# Reading a minibinder interface on a uroporphyrinogen III synthase domain

The binder covers a surface of helices, loops and a few strand residues, where many serines and threonines lie among hydrophobic and charged side chains. This surface belongs to the target, a tetrapyrrole biosynthesis uroporphyrinogen III synthase domain-containing protein from Flavobacteriales. The binder has 66 residues, arranged as a long N-terminal loop followed by three helices.

Target sequence: MASENEPRDMVEVLSTRRLDASALAELAESGIRCTAHDFVDIVPREHARKIQFQPGERIVLVSSQNALHALDWNGVQVRCVGEKTADKLRSRGAQVLSVHSGAASMSEHAVTLGETCTFVCGSTRMPTVEDTFARTGGELEVVEVYDTLHASRRMDGPWDGILFFSPSGVRSYHASNAQLAPSFCIGATTGAVAQSFGHPVVLASKSTKLSVVRAAIEHFRS

Starting binder: KELKEDYQKEFSKENFDNPEEMAEALYIELIADGLTQKEAEKIVKENLEELKDEMPGIKEILEYLS

Predicted complex (target, then binder):
Amino acid sequence: MASENEPRDMVEVLSTRRLDASALAELAESGIRCTAHDFVDIVPREHARKIQFQPGERIVLVSSQNALHALDWNGVQVRCVGEKTADKLRSRGAQVLSVHSGAASMSEHAVTLGETCTFVCGSTRMPTVEDTFARTGGELEVVEVYDTLHASRRMDGPWDGILFFSPSGVRSYHASNAQLAPSFCIGATTGAVAQSFGHPVVLASKSTKLSVVRAAIEHFRS
Amino acid sequence: KELKEDYQKEFSKENFDNPEEMAEALYIELIADGLTQKEAEKIVKENLEELKDEMPGIKEILEYLS
């Protein structure tokens, strides 16, 4: 129950992705109470924790930060895509041998060196690494260590507004929830799906989490 | 068309650390929409063509998809 000095309850907003502290602070300063839950989640597979890599036997290839939480990286020799992923792998104890701008160049580099590789990846992916190794005859093991899943959950409302950040997030929300409310959508594709479920849609001015937050703040400003 | 333009706005370089993650995020959404692998790859290619000179690695992805 709100205090007896409040004229009404605060604006209640559901975010379908967790937000950082500064975004939550902007919402709170504007009189908006935000509840957050990740409706699409990266779920590590149980078997990944049992994988062991002998030093010097296999080079592990990584094309996505999403693989980082699925494995113990200490002492693992890796080639990866992107400097942020490389930094995170190093901080987890991996030996990063090289950093590449893309999965094809990473794969060609490893094949040129004659390396026997293990590609550690998600269950849904573009086949870039596999196709590169198949074309060149290199030896590749593929290990799927995470899934990208709907993590739908019933969220007791009522909500004055809902923040959506992807089409999958909208569908995941509606797998367990029926409430319609003004929705603040990261882009038009997300908005179209929200609209198809019956939401009023406000599109963020930019396709960023912060712009979605600010669209909600602007909407509720009295 | 209009779907292509909508996906491009949502999958800008400001939201991703590298073009491989950007392409995969779009691909995953298209597969979730029920597109086949070939259909999803075509749309990923079309969305990335406009950015090929702005980020390292986009040309590499486009070559794979061609």

Nothing here is measured: the structures are modelled, and every effect on binding is a computer's judgment of the predicted interface. Each trial alters the binder and is compared with the current lead, the best design up to that point.

## The N-terminal loop and helix 1

What does E10Q do in the binder's N-terminal loop?

The predicted effect is neutral, and the starting design remains the current lead. The binder's Glu10 hydrogen-bonds to the target backbone at Ala188, Thr189 and Thr190 and to the Thr190 side chain, the kind of site that suits a carboxylate. Gln10 keeps only a contact with the target's Ile186, and the binder's Lys9 and Asn15 lose their bonds to the target's Ser207. New contacts, including one between the binder's Tyr7 and the target's Pro167, may make up the difference.

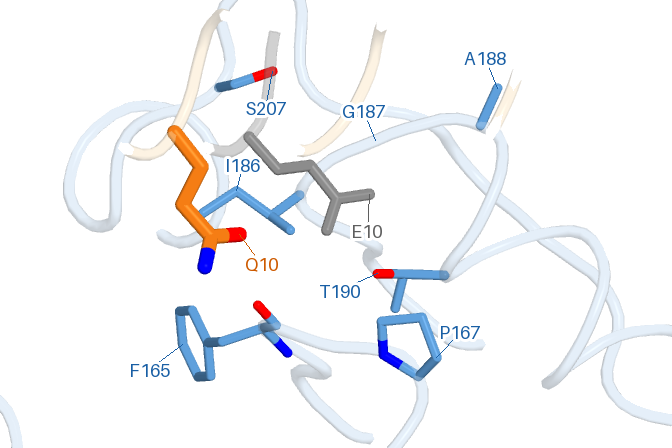
E10Q is shown near the target's Ile186, Gly187, Ala188 and Thr190, with the old side chain gray, the new one orange and target residues blue. In every panel, a dashed line is a polar contact in that particular model; the description keeps to bonds found in a majority of the models.

How does Y27H, in helix 1, compare?

Its predicted effect is negative. The binder's Tyr27 rests against the target's Arg125 and Met126, whereas the histidine variant cannot be placed on the target with confidence. A smaller, more polar ring probably covers those long side chains less well.

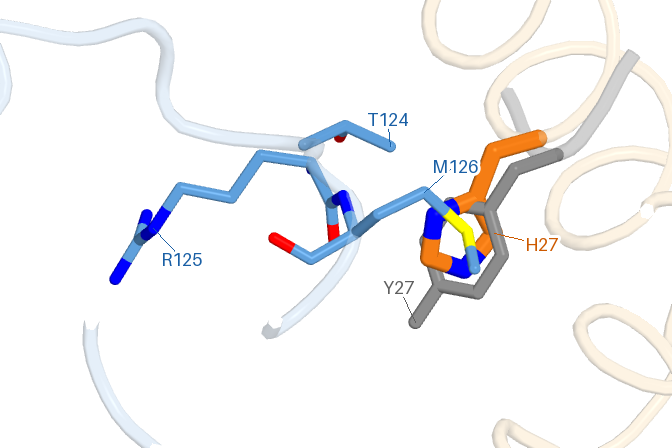
Y27H appears beside the target's Thr124, Arg125 and Met126.

What happens with Y7T+P19Y+I31Y, which spans the loop and helix 1?

The predicted effect is strongly negative. In the current lead, Tyr7 lies against the target's Thr189, while Pro19 and Ile31 only graze the target's Ser101 and Thr124, respectively. The variant has no reliable binding position. Removing an aromatic ring in the loop or adding bulky rings to the helix could be responsible, and this trial cannot separate them.

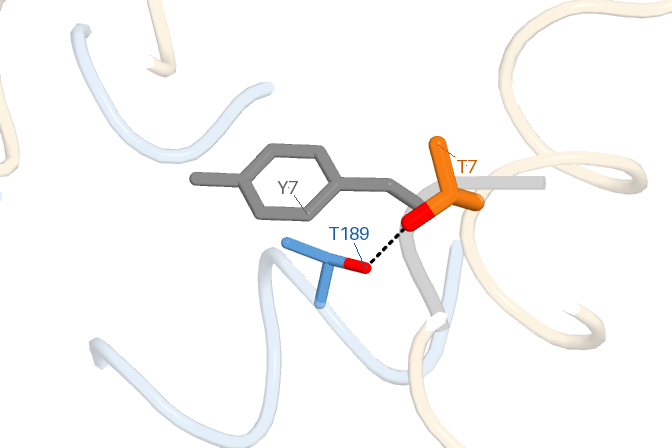
Y7T is drawn with the target's Thr189.

## Polar contacts along helices 1 and 3

What follows from E20F+E60R+I61A, with changes in both helices?

Here the predicted effect is large and negative. The binder's Glu20 touches the target's Val81 and hydrogen-bonds to the backbone of its Ala103. Nearby, the binder's Glu60 bonds to the target's Ser101 and Ser105, while Ile61 has no lasting target contact. No dependable arrangement emerges for the variant. Phenylalanine and arginine are poor substitutes for hydrogen-bond acceptors, and alanine might loosen the binder's own packing, but the blame cannot be divided.

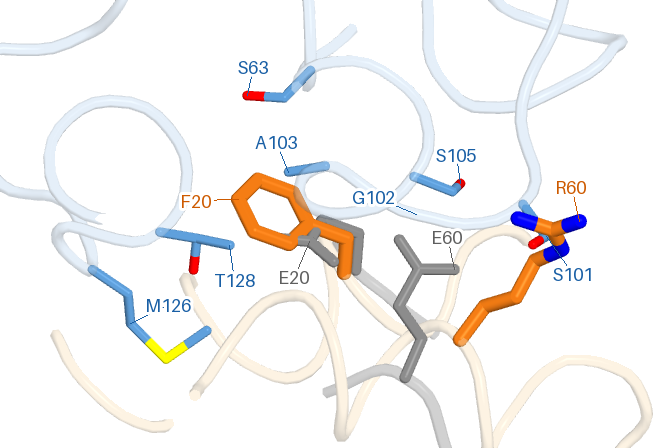
E60R and E20F are laid onto the earlier design's pose, near the target's Ser101, Gly102, Ala103 and Ser105.

How does the binder fare with Y7F+D33K+E60V?

The predicted effect is negative. Phe7 retains the ring that meets the target's Thr189 in the current lead, but lacks its hydroxyl. Lys33 puts a positive charge where the binder's Asp33 forms a salt bridge with the target's Arg171, and Val60 cannot reproduce the side-chain hydrogen bonds of Glu60. The variant's placement is uncertain, so charge repulsion and lost bonds remain only candidate explanations.

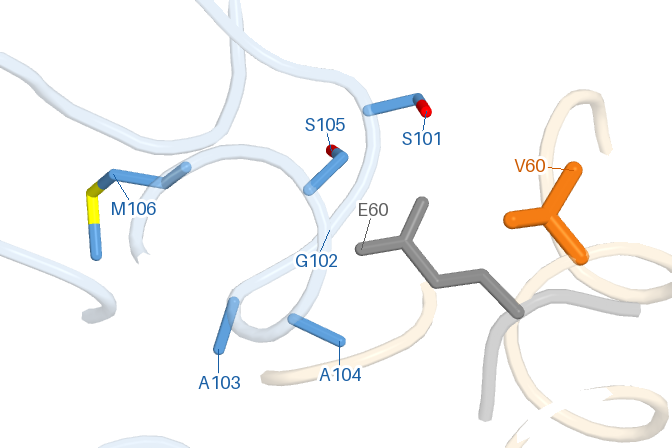
E60V is laid onto the earlier design's pose, alongside the target's Ser101, Gly102 and Ser105.

What comes of P19A+E20S+E21N, early in helix 1?

Together they have a strongly negative predicted effect. In the current lead, Pro19 brushes the target's Ser101, Glu20 reaches its Val81 and Ala103, and Glu21 hydrogen-bonds to both the backbone and side chain of its Gln65. The variant finds no trustworthy position. Serine and asparagine may be too short to replace the glutamates, although no single change is isolated here.

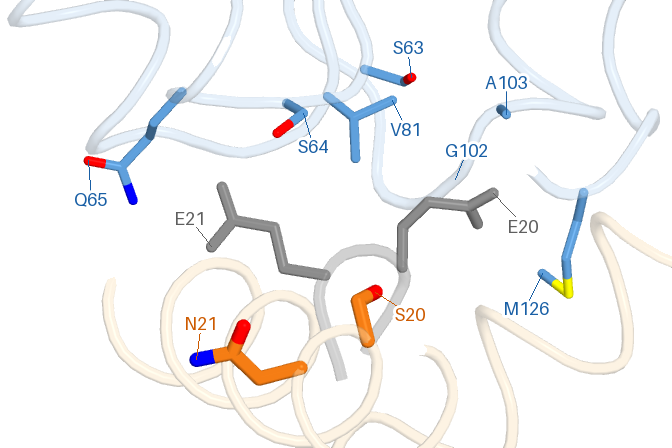
E21N and E20S are laid onto the earlier design's pose, near the target's Gln65, Val81 and Ala103.

## The approach to helix 1 and its target-facing side

What does N15Y do in the loop leading to helix 1?

The predicted effect is neutral, so the current lead stays. The binder's Asn15 hydrogen-bonds to the backbone of the target's Ser207. Tyr15 instead leans on the target's Ile186 and Lys209, and the binder's Asp6 loses contact with the target's Ala188. The added packing seems roughly to balance what is given up.

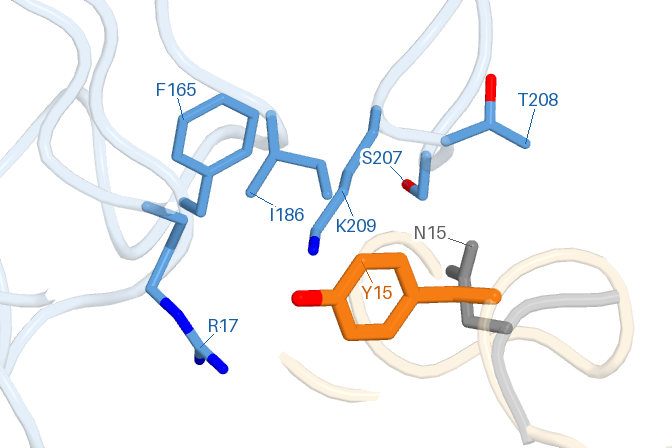
N15Y is shown among the target's Ile186, Ser207 and Lys209.

What is the result of P19A alone?

The predicted effect is positive, and this variant becomes the current lead. Pro19 only skims the target's Ser101, and Ala19 has no persistent target contact, so the benefit is probably indirect. The binder's Glu24 gains a hydrogen bond to the target's Tyr146, and its Ile31 settles against the target's Thr124. Its Glu21 loses a bond to the target's Gln65, and its Asp6 leaves the target's Ala188. Replacing the rigid proline may let helix 1 sit differently. The result also points to the other changes as the trouble in P19A+E20S+E21N.

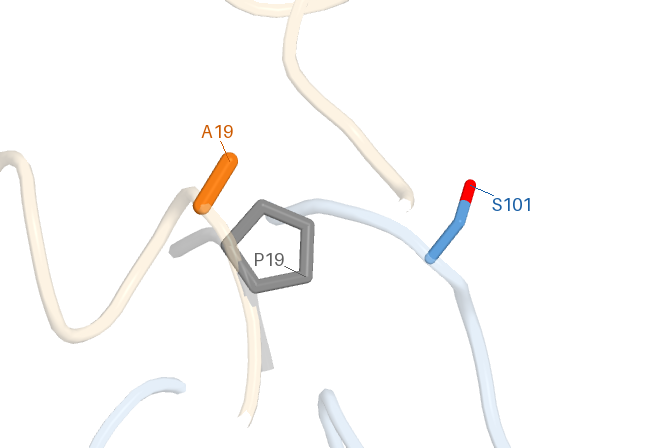
P19A is drawn near the target's Ser101.

How about E24F, farther along helix 1?

This change has a large negative predicted effect. In the current lead, Glu24 hydrogen-bonds to the target's Ser64 and Tyr146. With phenylalanine, the complex can no longer be modelled confidently. The ring cannot make those bonds and may also crowd a polar site.

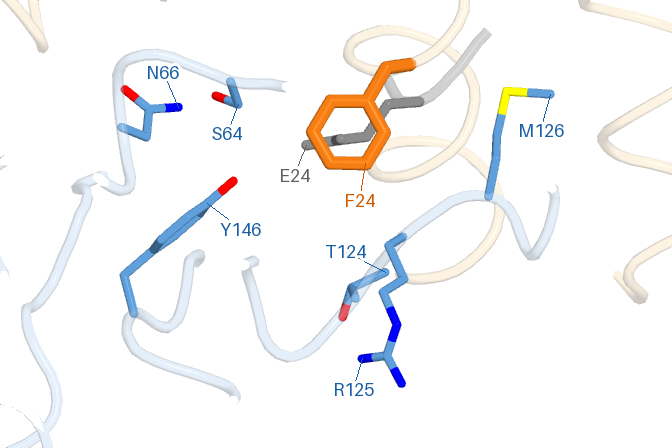
E24F appears with the target's Ser64, Arg125, Met126 and Tyr146.

## Around the target's Met126 and Pro127

What does Q37L do in helix 2?

The predicted effect is negative. The binder's Gln37 lies against the target's Pro127, but Leu37 holds no consistent contact. The binder's Glu21 regains its bond to the target's Gln65, apparently without compensating. Leucine may lack the reach or shape needed here, even though it is more hydrophobic.

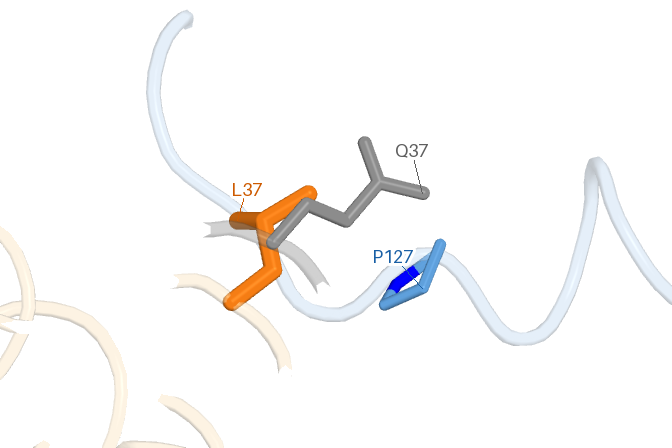
Q37L is shown next to the target's Pro127.

How does Y64S, in helix 3, turn out?

For this change the predicted effect is negative. The binder's Tyr64 presses against the target's Thr128 and Asp131 and hydrogen-bonds to the aspartate. Ser64 makes only glancing contact with the target's Ala104 and Thr128. Helix 1 also adjusts, gaining contacts with the target's Met126 and Gln65 while losing some with Tyr146 and Thr124. Serine keeps a hydroxyl, but probably needs the ring's length to deliver it to Asp131.

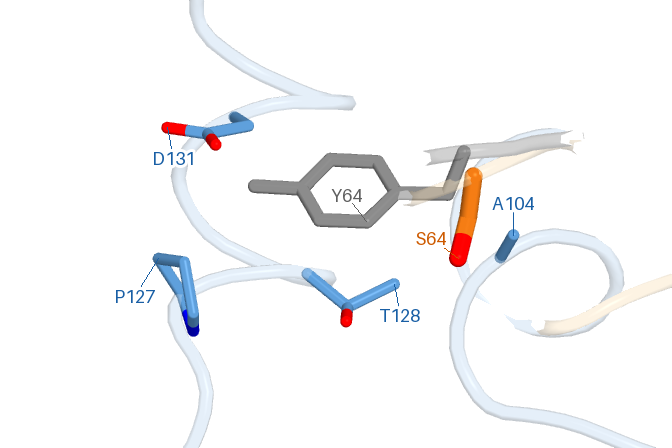
Y64S is drawn with the target's Ala104, Pro127, Thr128 and Asp131.

What happens with E41L, in helix 2?

Its predicted effect is positive, making this variant, which retains Ala19, the current lead. The binder's Glu41 touches the target's Met126, while Leu41 covers both Met126 and Pro127. A hydrophobic side chain plausibly suits this nonpolar pair better than a carboxylate does. The binder's Glu24 also trades its bond to the target's Tyr146 for one to the Met126 backbone, and now nestles against Arg125 and Met126.

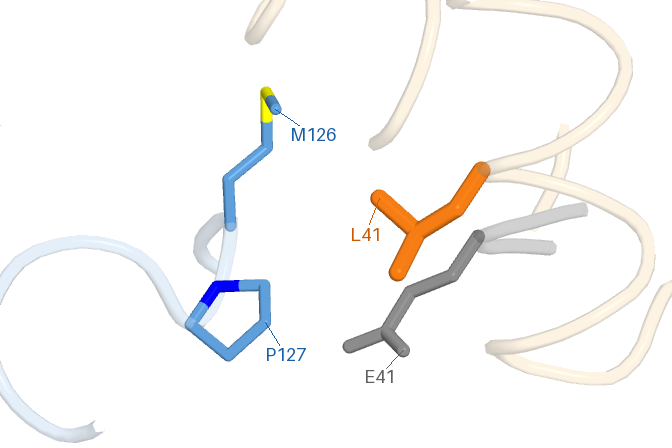
E41L appears beside the target's Met126 and Pro127.

## The N-terminal loop and helices 1 and 2

What is the effect of E5G+E20Q+I43V, spread over the loop, helix 1 and helix 2?

The predicted effect is positive, and all three changes join Ala19 and Leu41 in the current lead. Glu5 has no regular target contact, whereas Gly5 lightly touches the target's Ala188 and Thr189. Gln20 preserves the glutamate's contacts with the target's Val81 and Ala103, including the backbone hydrogen bond. Neither Ile43 nor Val43 steadily meets the target.

The clearest gain is at the binder's N-terminus: the Lys1 backbone bonds to the target's Gln195, and Leu3 rests on the target's Gly191 and Ala192. Glycine's flexibility might permit this, but the credit belongs to the combination.

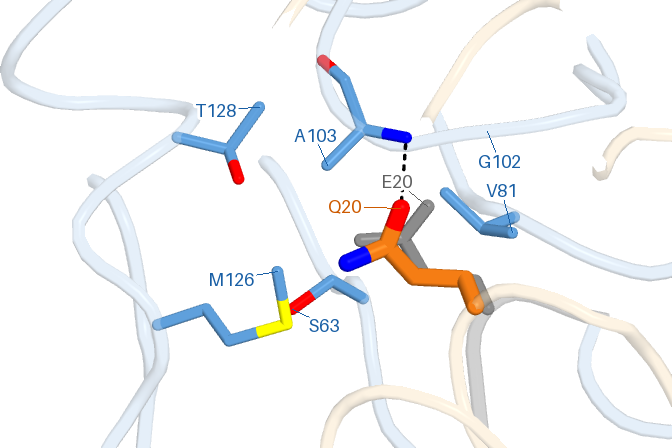
E20Q is shown among the target's Val81, Gly102 and Ala103.

What follows from E10D+E29L+I31W, in the loop and helix 1?

The predicted effect is negative. The binder shifts, and Asp10 merely grazes the target's Thr208 and Lys209, leaving the hydrogen bonds from Ala188 to Thr190 behind. Leu29 gives up Glu29's contact with the target's Pro167 and its bonds to Ser168, while Trp31 still meets the target's Thr124. The binder's Lys1 and Leu3 lose their contacts, though its Tyr27, Ile28 and Asp33 gain others. Lost polar anchors could explain the shift, but the changes are not tested separately.

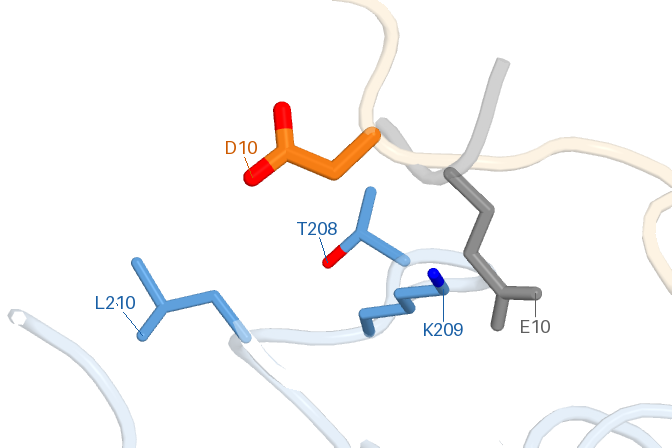
E10D is shown near the target's Thr208, Lys209 and Leu210, with the old binder laid onto the new pose.

What does E10S do by itself?

The predicted effect is negative. Ser10 makes only faint contact with the target's Ser207, in place of Glu10's hydrogen bonds from Ala188 to Thr190. The binder shifts, its Ile28 meets the target's Thr148, and its Lys1 and Leu3 come away. Since glutamine is tolerated here, albeit in the starting design, side-chain length may matter more than charge.

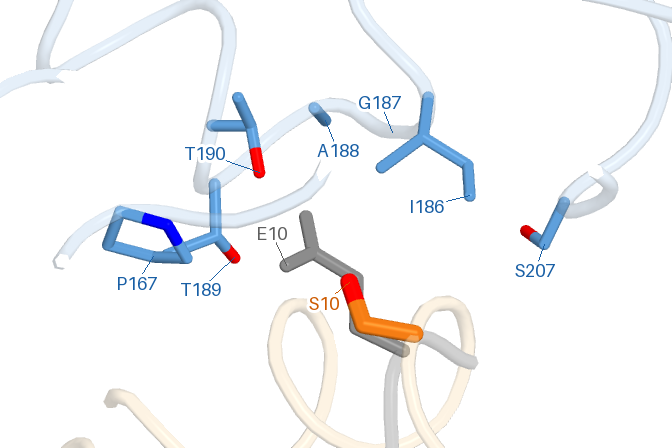
E10S is drawn with the target's Ala188, Thr189, Thr190 and Ser207.

How does E21N, in helix 1, fare alone?

Its predicted effect is strongly negative. Glu21 lies against the target's Gln65 and hydrogen-bonds to its backbone and side chain, while the asparagine variant has no convincing placement. Asparagine is shorter and uncharged, and either difference could matter. This change may also account for much of the loss with P19A+E20S+E21N.

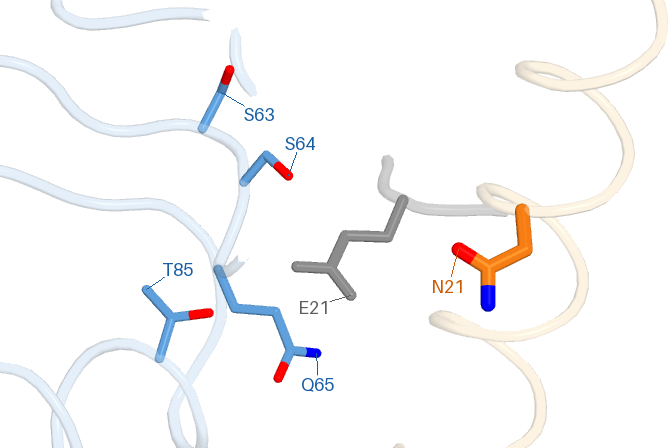
E21N is laid onto the earlier design's pose, near the target's Ser63, Ser64, Gln65 and Thr85.

## What this target wants from a binder

The best design overall carries E5G+P19A+E20Q+E41L+I43V. Its modelled interface is confident, and its predicted binding is far better than that of the starting design.

Final binder: KELKGDYQKEFSKENFDNAQEMAEALYIELIADGLTQKEALKVVKENLEELKDEMPGIKEILEYLS

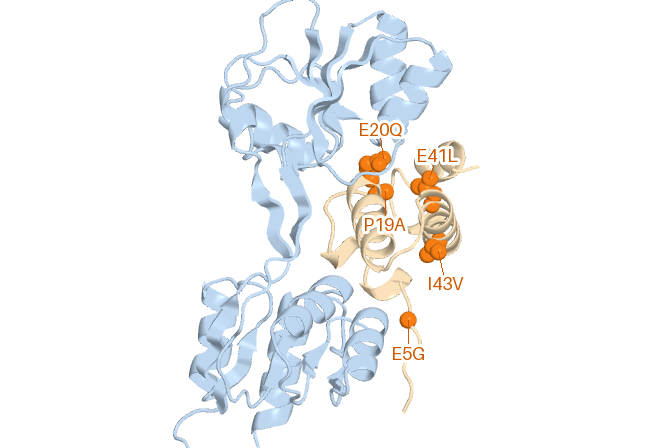
The whole final complex is shown with the target pale blue, the binder pale orange and side chains that differ from the start as orange spheres.

The predictions favor long polar side chains where the target offers backbone groups and hydroxyls: the binder's Glu21 at Gln65, Glu24 near Met126, and Glu10 at Ala188 to Thr190, where glutamine is tolerated in the starting design. Glutamate or glutamine fits binder position 20. The binder's Glu29, Asp33 and Glu60 pair with the target's Ser168, Arg171 and Ser101/Ser105, respectively, although their importance is tested only in combinations.

For packing along the target's Arg125 to Asp131, the predictions favor the binder's Tyr27 and Tyr64, with Gln37 and Leu41 near Pro127. They also prefer alanine to proline at binder position 19 and favor the combination that brings the N-terminus against the target's Gly191 to Gln195.

They argue against shortening the binder's side chains at 10 and 21, shrinking its tyrosines at 27 and 64, or placing phenylalanine at 24 or leucine at 37. Added hydrophobicity appears useful where it reaches nonpolar target surface without displacing a polar anchor.